Target, a phage-associated protein (possibly a single domain of it): MKIDYINFFEQVVPDWMRESNVKMQEVGFNTEAYWQWANQSIVAICEKYGNDSLINGQFHLIWEWLEDKANGG

Starting design, a 90-residue minibinder: SPVKEIVEFFNKLSEQSKLLYLEIESRVVARRAGKEYHDRAKEIHAKNSNDLKKALEDVKELLKEIIEKKGSEIAEKLLEVVEEILKEMQ

Here is the predicted structure of the unmutated complex.
């Protein structure tokens, strides 16, 4: 399958970031509910793109950044 | 049940996505238990990057140790998920 990387960066990533902000407001940042949602949604996106290395790399970086913020980094 | 719902989500994933999910779940849990546990979680997934059953078994043992030495509700919940997945794989 040919991946539309432009759409990934223009729509999928920003949409996820907006959903993440909504989820943080609903259940609180660094809560079990937040991380269950975040981890499942990231994996679902990575699965949809066939675990493409660029897709997975981008979300791994976002995940690490959020996890660092949650733990004082 | 929350455990059953997570297992159903997991079971629908490709093997590579299962490994990714297991990694990021175990690292969240392990980091809150301490740097030593977080480092061990990272090592487990580096060593078992393409061996789902071994990754699950190693995560199970890590979670048991975290629970024993630190007490951790999130480790207990993840352990239930991992044990159910392993049970279904037999």
């Amino acid at each position: 399958m040919k991946i539309d990387y432009i759409n990934f960066f223009e729509q999928v990533v920003p949409d996820w970031m907006r959903e993440s902000n909504v989820k943080m407001q609903e259940v609180g940042f660094n809560t079990e509910a937040y991380w269950q949602w975040a981890n499942q949604s990231i994996v679902a996106i990575c699965e949809k793109y066939g675990n493409d290395s660029l897709i997975n790399g981008q979300f791994h970086l976002i995940w690490e950044w959020l996890e660092d913020k949650a733990n004082g980094g | 049940s929350p455990v059953k719902e997570i297992v159903e989500f997991f079971n629908k994933l490709s093997e590579q996505s299962k490994l990714l999910y297991l990694e990021i779940e175990s690292r969240v849990v392990a980091r809150r238990a301490g740097k030593e546990y977080h480092d061990r979680a990272k090592e487990i997934h580096a060593k078992n990057s393409n061996d789902l059953k071994k990754a699950l078994e190693d995560v199970k043992e890590l979670l048991k140790e975290i629970i024993e030495k630190k007490g951790s509700e999130i480790a207990e919940k993840l352990l239930e998920v991992v044990e159910e997945i392993l049970k279904e794989m037999q």

The site is mostly helical. The binder lays its second helix across target residues Trp35, Asn39, Val43 and Trp63, with the target's Glu47 and Asn51 near one end and its Asn30, Glu64 and Glu67 near the other. All structures and binding outcomes here are computed predictions, with no experimental measurement behind them. Each round tests a swap on the incumbent, the best design so far.

## Round 1: F9Y

Phe9, in the binder's first helix, rests against target Gln40 and Val43. With tyrosine there, the design ranks far lower. The ring keeps Gln40 but loses Val43, and binder Leu13 and Tyr21 also give up contacts. The added hydroxyl probably fits poorly in this close-packed patch.

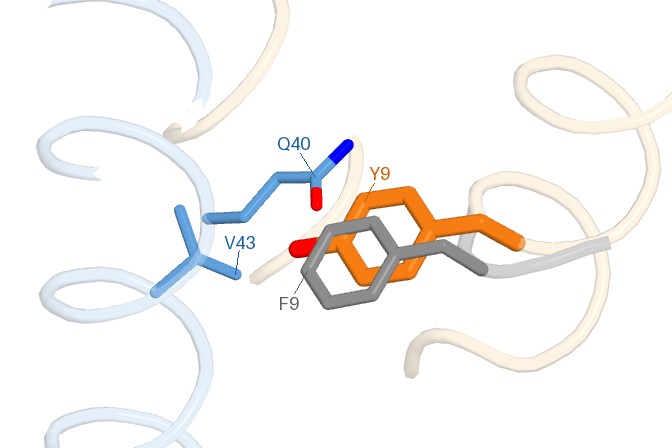
F9Y beside target Gln40 and Val43, with the old side chain in gray, the new one in orange and target residues in blue. Here and below, any dashes link polar atoms that lie close in one sampled model; only those that persist from model to model count as bonds in the text.

## Round 2: K12G

Lys12, in the same helix, only grazes target Glu47. Swapping it for glycine leaves predicted binding essentially unchanged, so the incumbent stays. Glycine is just as marginal a neighbor, which suggests that the lysine's charge contributes little.

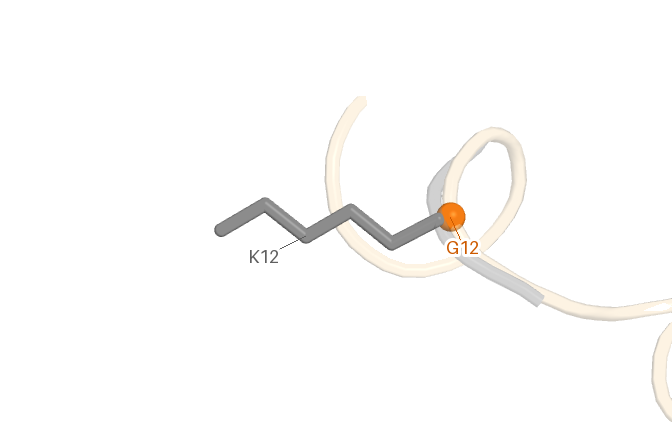
K12G, with no target residue near enough to be drawn.

## Round 3: R31K

Arg31, in the binder's second helix, lies against target Glu67 and Asn71 and forms salt bridges with target Glu67 and Asp68. The lysine variant scores below the incumbent. It retains all of these interactions, so the contacts alone do not explain the drop.

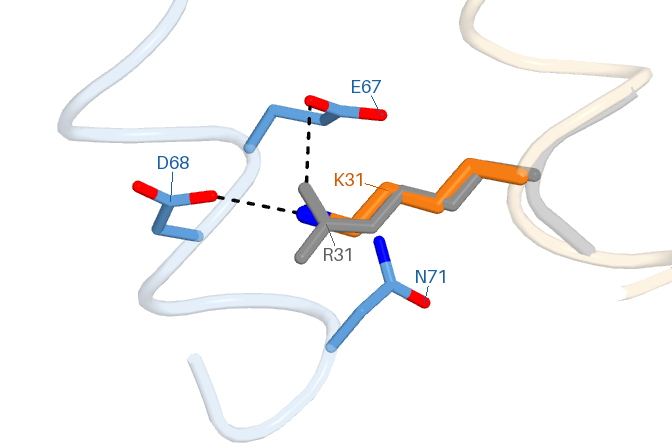
R31K with target Glu67, Asp68 and Asn71.

## Round 4: L13F

From the loop after the binder's first helix, Leu13 touches target Val43 and Glu47. Phenylalanine brings a large predicted loss. The ring keeps both partners and reaches target Ala44, but binder Phe9 loses target Val43 and binder Ile74 loses target Glu32. The extra bulk seems to displace other parts of the interface.

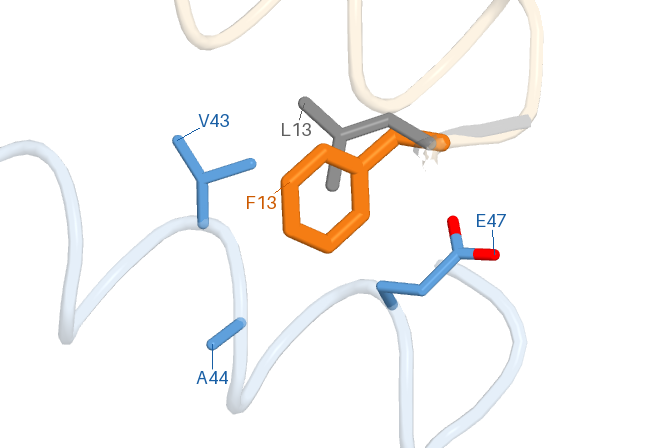
L13F with target Val43, Ala44 and Glu47.

## Round 5: V28I

Val28, in the binder's second helix, nestles against target Trp35 and Trp63. The design ranks worse with isoleucine. Only the Trp35 contact survives, and although binder Arg31 settles against target Asp68, it leaves target Asn71, while binder Arg32 loses its hydrogen bond to the backbone of target Asn30. There may be too little room for a longer side chain.

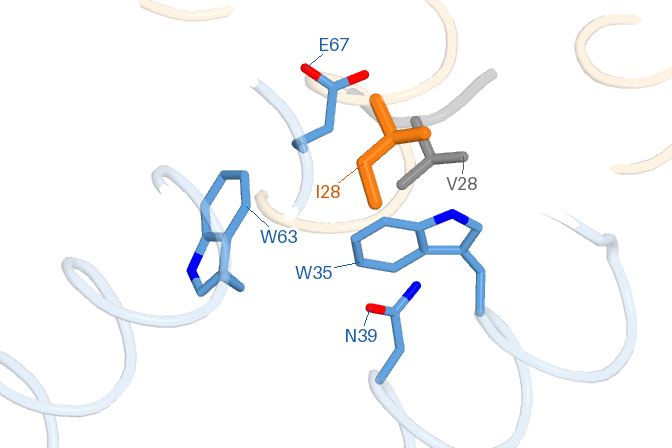
V28I among target Trp35, Asn39, Trp63 and Glu67.

## Round 6: V28T

The same valine, against the same target tryptophans, now becomes threonine. This scores above the incumbent and replaces it. Thr28 keeps Trp35, lets go of Trp63 and hydrogen-bonds to target Asn39. Binder Arg27 and His38 gain polar links to target Glu67, while binder Arg31 loses its salt bridge to target Asp68.

Isoleucine also lost Trp63, so that loss cannot decide the outcome alone. Threonine likely helps by keeping valine's size and branching while offering a hydroxyl to a nearby amide.

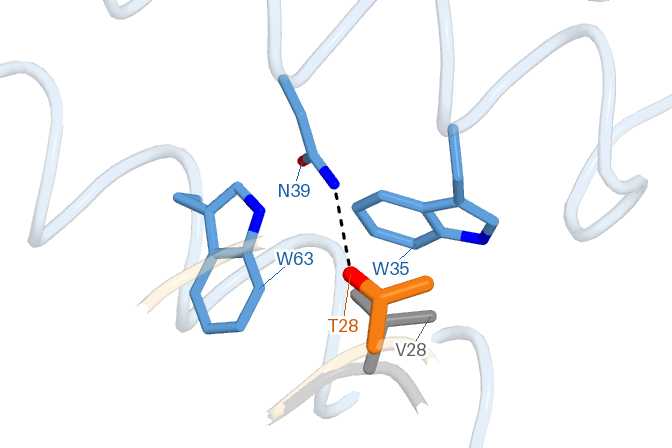
V28T with target Trp35, Asn39 and Trp63.

## Round 7: Q16E

Gln16, early in the binder's second helix, leans on target Asn51. Glutamate makes no appreciable difference to the ranking and is not kept. The Asn51 contact persists, while polar links around distant target Glu67 reshuffle. A polar side chain of this shape appears acceptable with or without a charge.

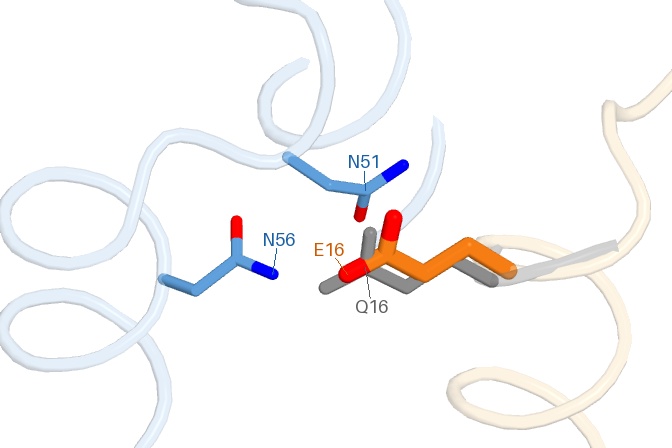
Q16E near target Asn51 and Asn56.

## Round 8: Y21K

Tyr21, midway along the binder's second helix, covers target Asn39, Gln40 and Val43. Lysine ranks far below it. The variant cannot be placed reliably on the target, so its contacts are unknown. Plausibly, a thin, charged chain is a poor substitute for a broad ring over Val43.

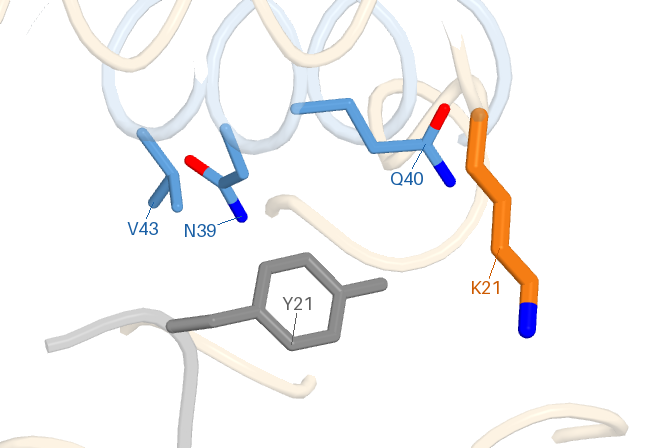
Y21K, laid onto the earlier design's pose, with target Asn39, Gln40 and Val43.

## Round 9: E23L

Glu23, also in the binder's second helix, hydrogen-bonds to target His60. With leucine, predicted binding is about the same, and the incumbent stands. Leu23 finds no lasting partner on the target, and binder Arg32 drops a hydrogen bond to target Asn30. The His60 bond looks dispensable, perhaps because water can readily replace it.

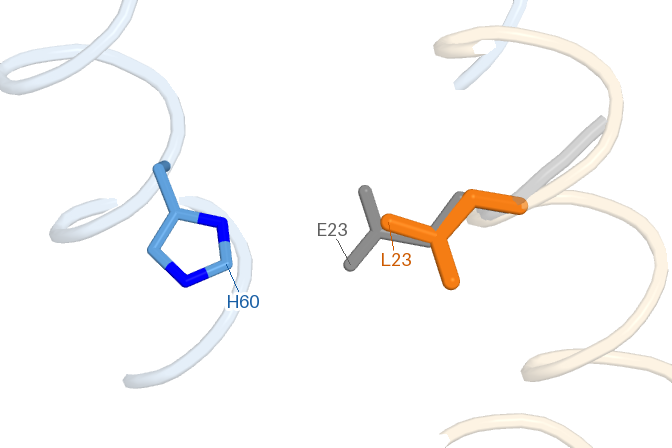
E23L beside target His60.

## Round 10: R27S

Binder Arg27 lies along target Trp63 and forms salt bridges with target Glu64 and Glu67. Shortening it to serine sharply reduces predicted binding. Ser27 still touches Trp63, but the salt bridges vanish and the binder shifts, with its Thr28 leaving target Trp35 and its Leu13 leaving target Glu47. Arginine's reach and positive charge probably help hold the helix in position.

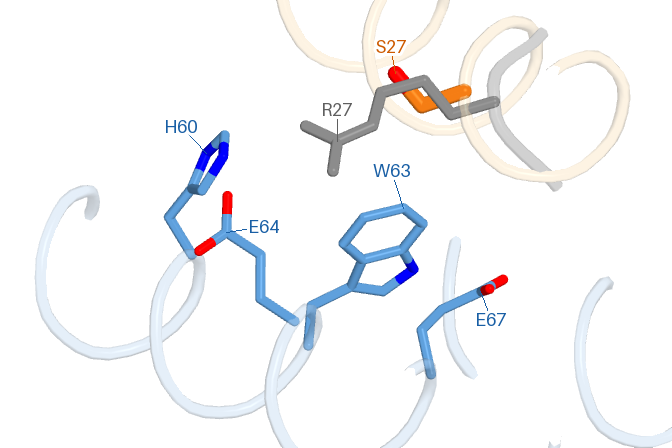
R27S with target His60, Trp63, Glu64 and Glu67.

## Round 11: S14A

Ser14, in the loop before the binder's second helix, hydrogen-bonds to target Glu47 and Asn51, engaging Glu47 through its backbone too. The alanine variant ranks much worse. No dependable bound arrangement emerges for it. Since alanine lacks only the hydroxyl, that group likely secures the loop against the target and may also stabilize the start of the helix.

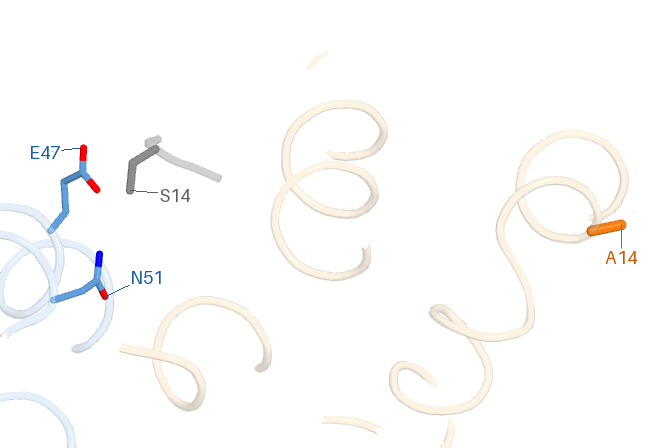
S14A, laid onto the earlier design's pose, with target Glu47 and Asn51.

## Round 12: L13R

Binder Leu13, still touching target Val43 and Glu47, is swapped for arginine. The result is a steep predicted loss. Arg13 keeps both contacts and adds a salt bridge to Glu47. Elsewhere, binder Ile6 and Lys77 gain packing, but binder Arg27, Arg31 and Arg32 each lose an interaction. As with phenylalanine, a larger side chain seems to gain locally while unsettling the wider fit.

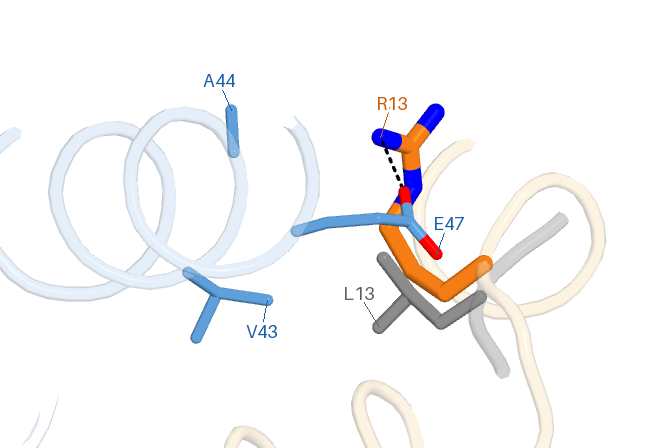
L13R with target Val43, Ala44 and Glu47.

## Round 13: Q16L

Leucine takes the place of binder Gln16, the neighbor of target Asn51. This design scores far below the incumbent, and its placement on the target is too uncertain to read contacts from. Given that glutamate was tolerated, the position probably needs a polar tip or a slender, flexible chain, and leucine has neither.

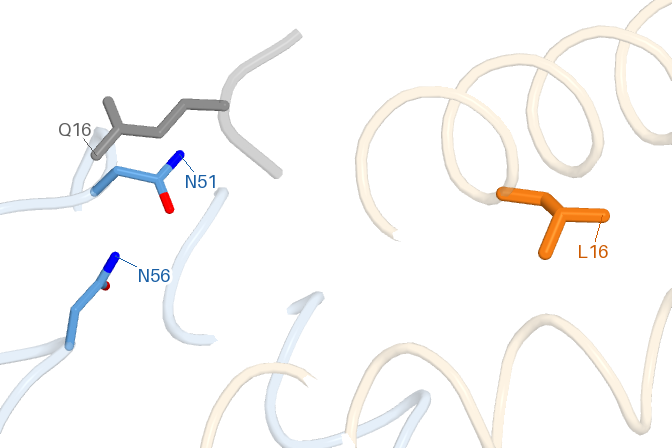
Q16L, laid onto the earlier design's pose, near target Asn51 and Asn56.

## Round 14: R27E

This swap reverses the charge of binder Arg27, which touches target Trp63 and pairs with target Glu64 and Glu67. Predicted binding is greatly reduced, and the model settles on no convincing complex. Serine already suggested that the positive charge matters, and glutamate would add repulsion from the acidic patch.

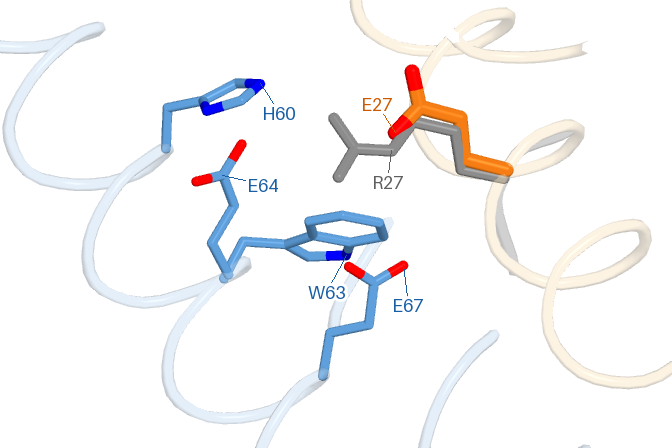
R27E, laid onto the earlier design's pose, with target His60, Trp63, Glu64 and Glu67.

## Round 15: E25S

Glu25, in the binder's second helix, contacts target Asn39 and hydrogen-bonds to it. Serine ranks about level with the incumbent and is not adopted. The shorter residue scarcely reaches Asn39, so the original bond appears to add little, possibly because binder Thr28 also serves that amide.

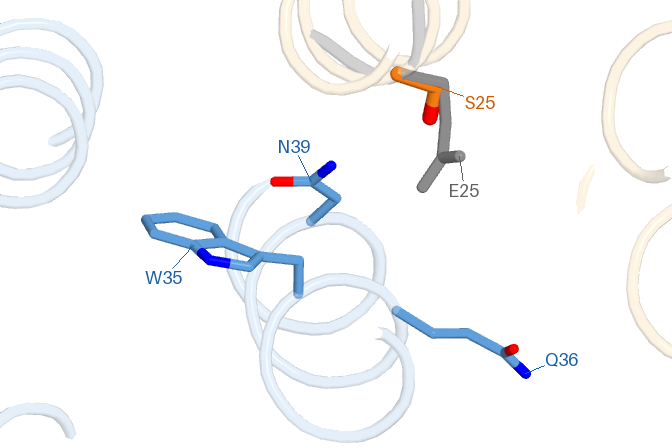
E25S near target Trp35, Gln36 and Asn39.

## Round 16: R32F

Arg32, late in the binder's second helix, touches target Asn30 and hydrogen-bonds to its side chain and backbone. Phenylalanine yields a predicted gain and is carried forward. The ring gives up those bonds but spreads over target Asn30, Thr31 and Trp35, and the backbone of binder Ile24 gains a hydrogen bond to target Asn39. Covering this surface, including the tryptophan, is probably worth more than the arginine's polar links.

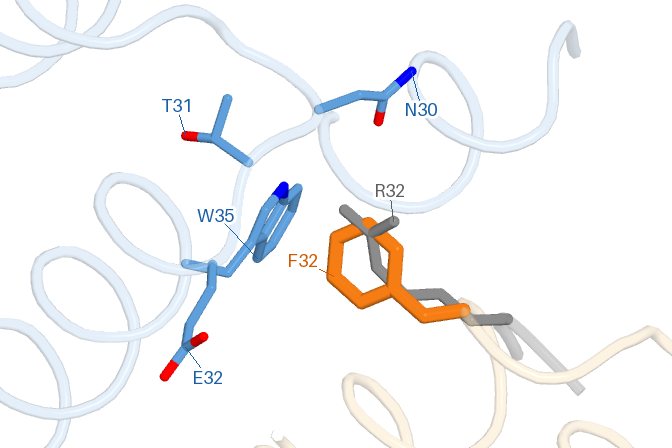
R32F with target Asn30, Thr31, Glu32 and Trp35.

## The final design

The best design carries V28T/R32F and ranks higher than the start, with a confidently predicted interface.

Final sequence: SPVKEIVEFFNKLSEQSKLLYLEIESRTVARFAGKEYHDRAKEIHAKNSNDLKKALEDVKELLKEIIEKKGSEIAEKLLEVVEEILKEMQ

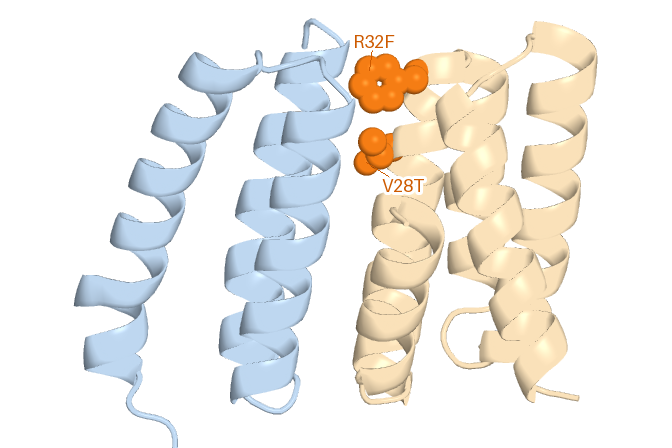
The whole final complex, with the target in pale blue, the binder in pale orange and the side chains that differ from the start as orange spheres.

## What the target wants

Around target Val43, the predictions favor closely fitted packing from binder Phe9, Leu13 and Tyr21. They disfavor a ring hydroxyl at position 9, bulkier residues at 13 and lysine at 21. Near target Glu47 and Asn51, they favor the hydroxyl of binder Ser14 and a polar residue at binder position 16. Binder Ser17, Leu20 and Ile24 also line the interface but were never varied.

The target's acidic Glu64 and Glu67 appear to want a long, positive side chain at binder position 27, and arginine is preferred to lysine at binder position 31. Around target Trp35, the favored binder residues are a compact threonine at 28, which also bonds to target Asn39, and an aromatic ring at 32. Binder positions 12, 23 and 25 tolerate the swaps tried.

Overall, the predictions favor keeping the packing near target Val43 and the polar anchors on either side of it intact. Avoid buying a new local contact with extra bulk that disturbs the rest of the fit.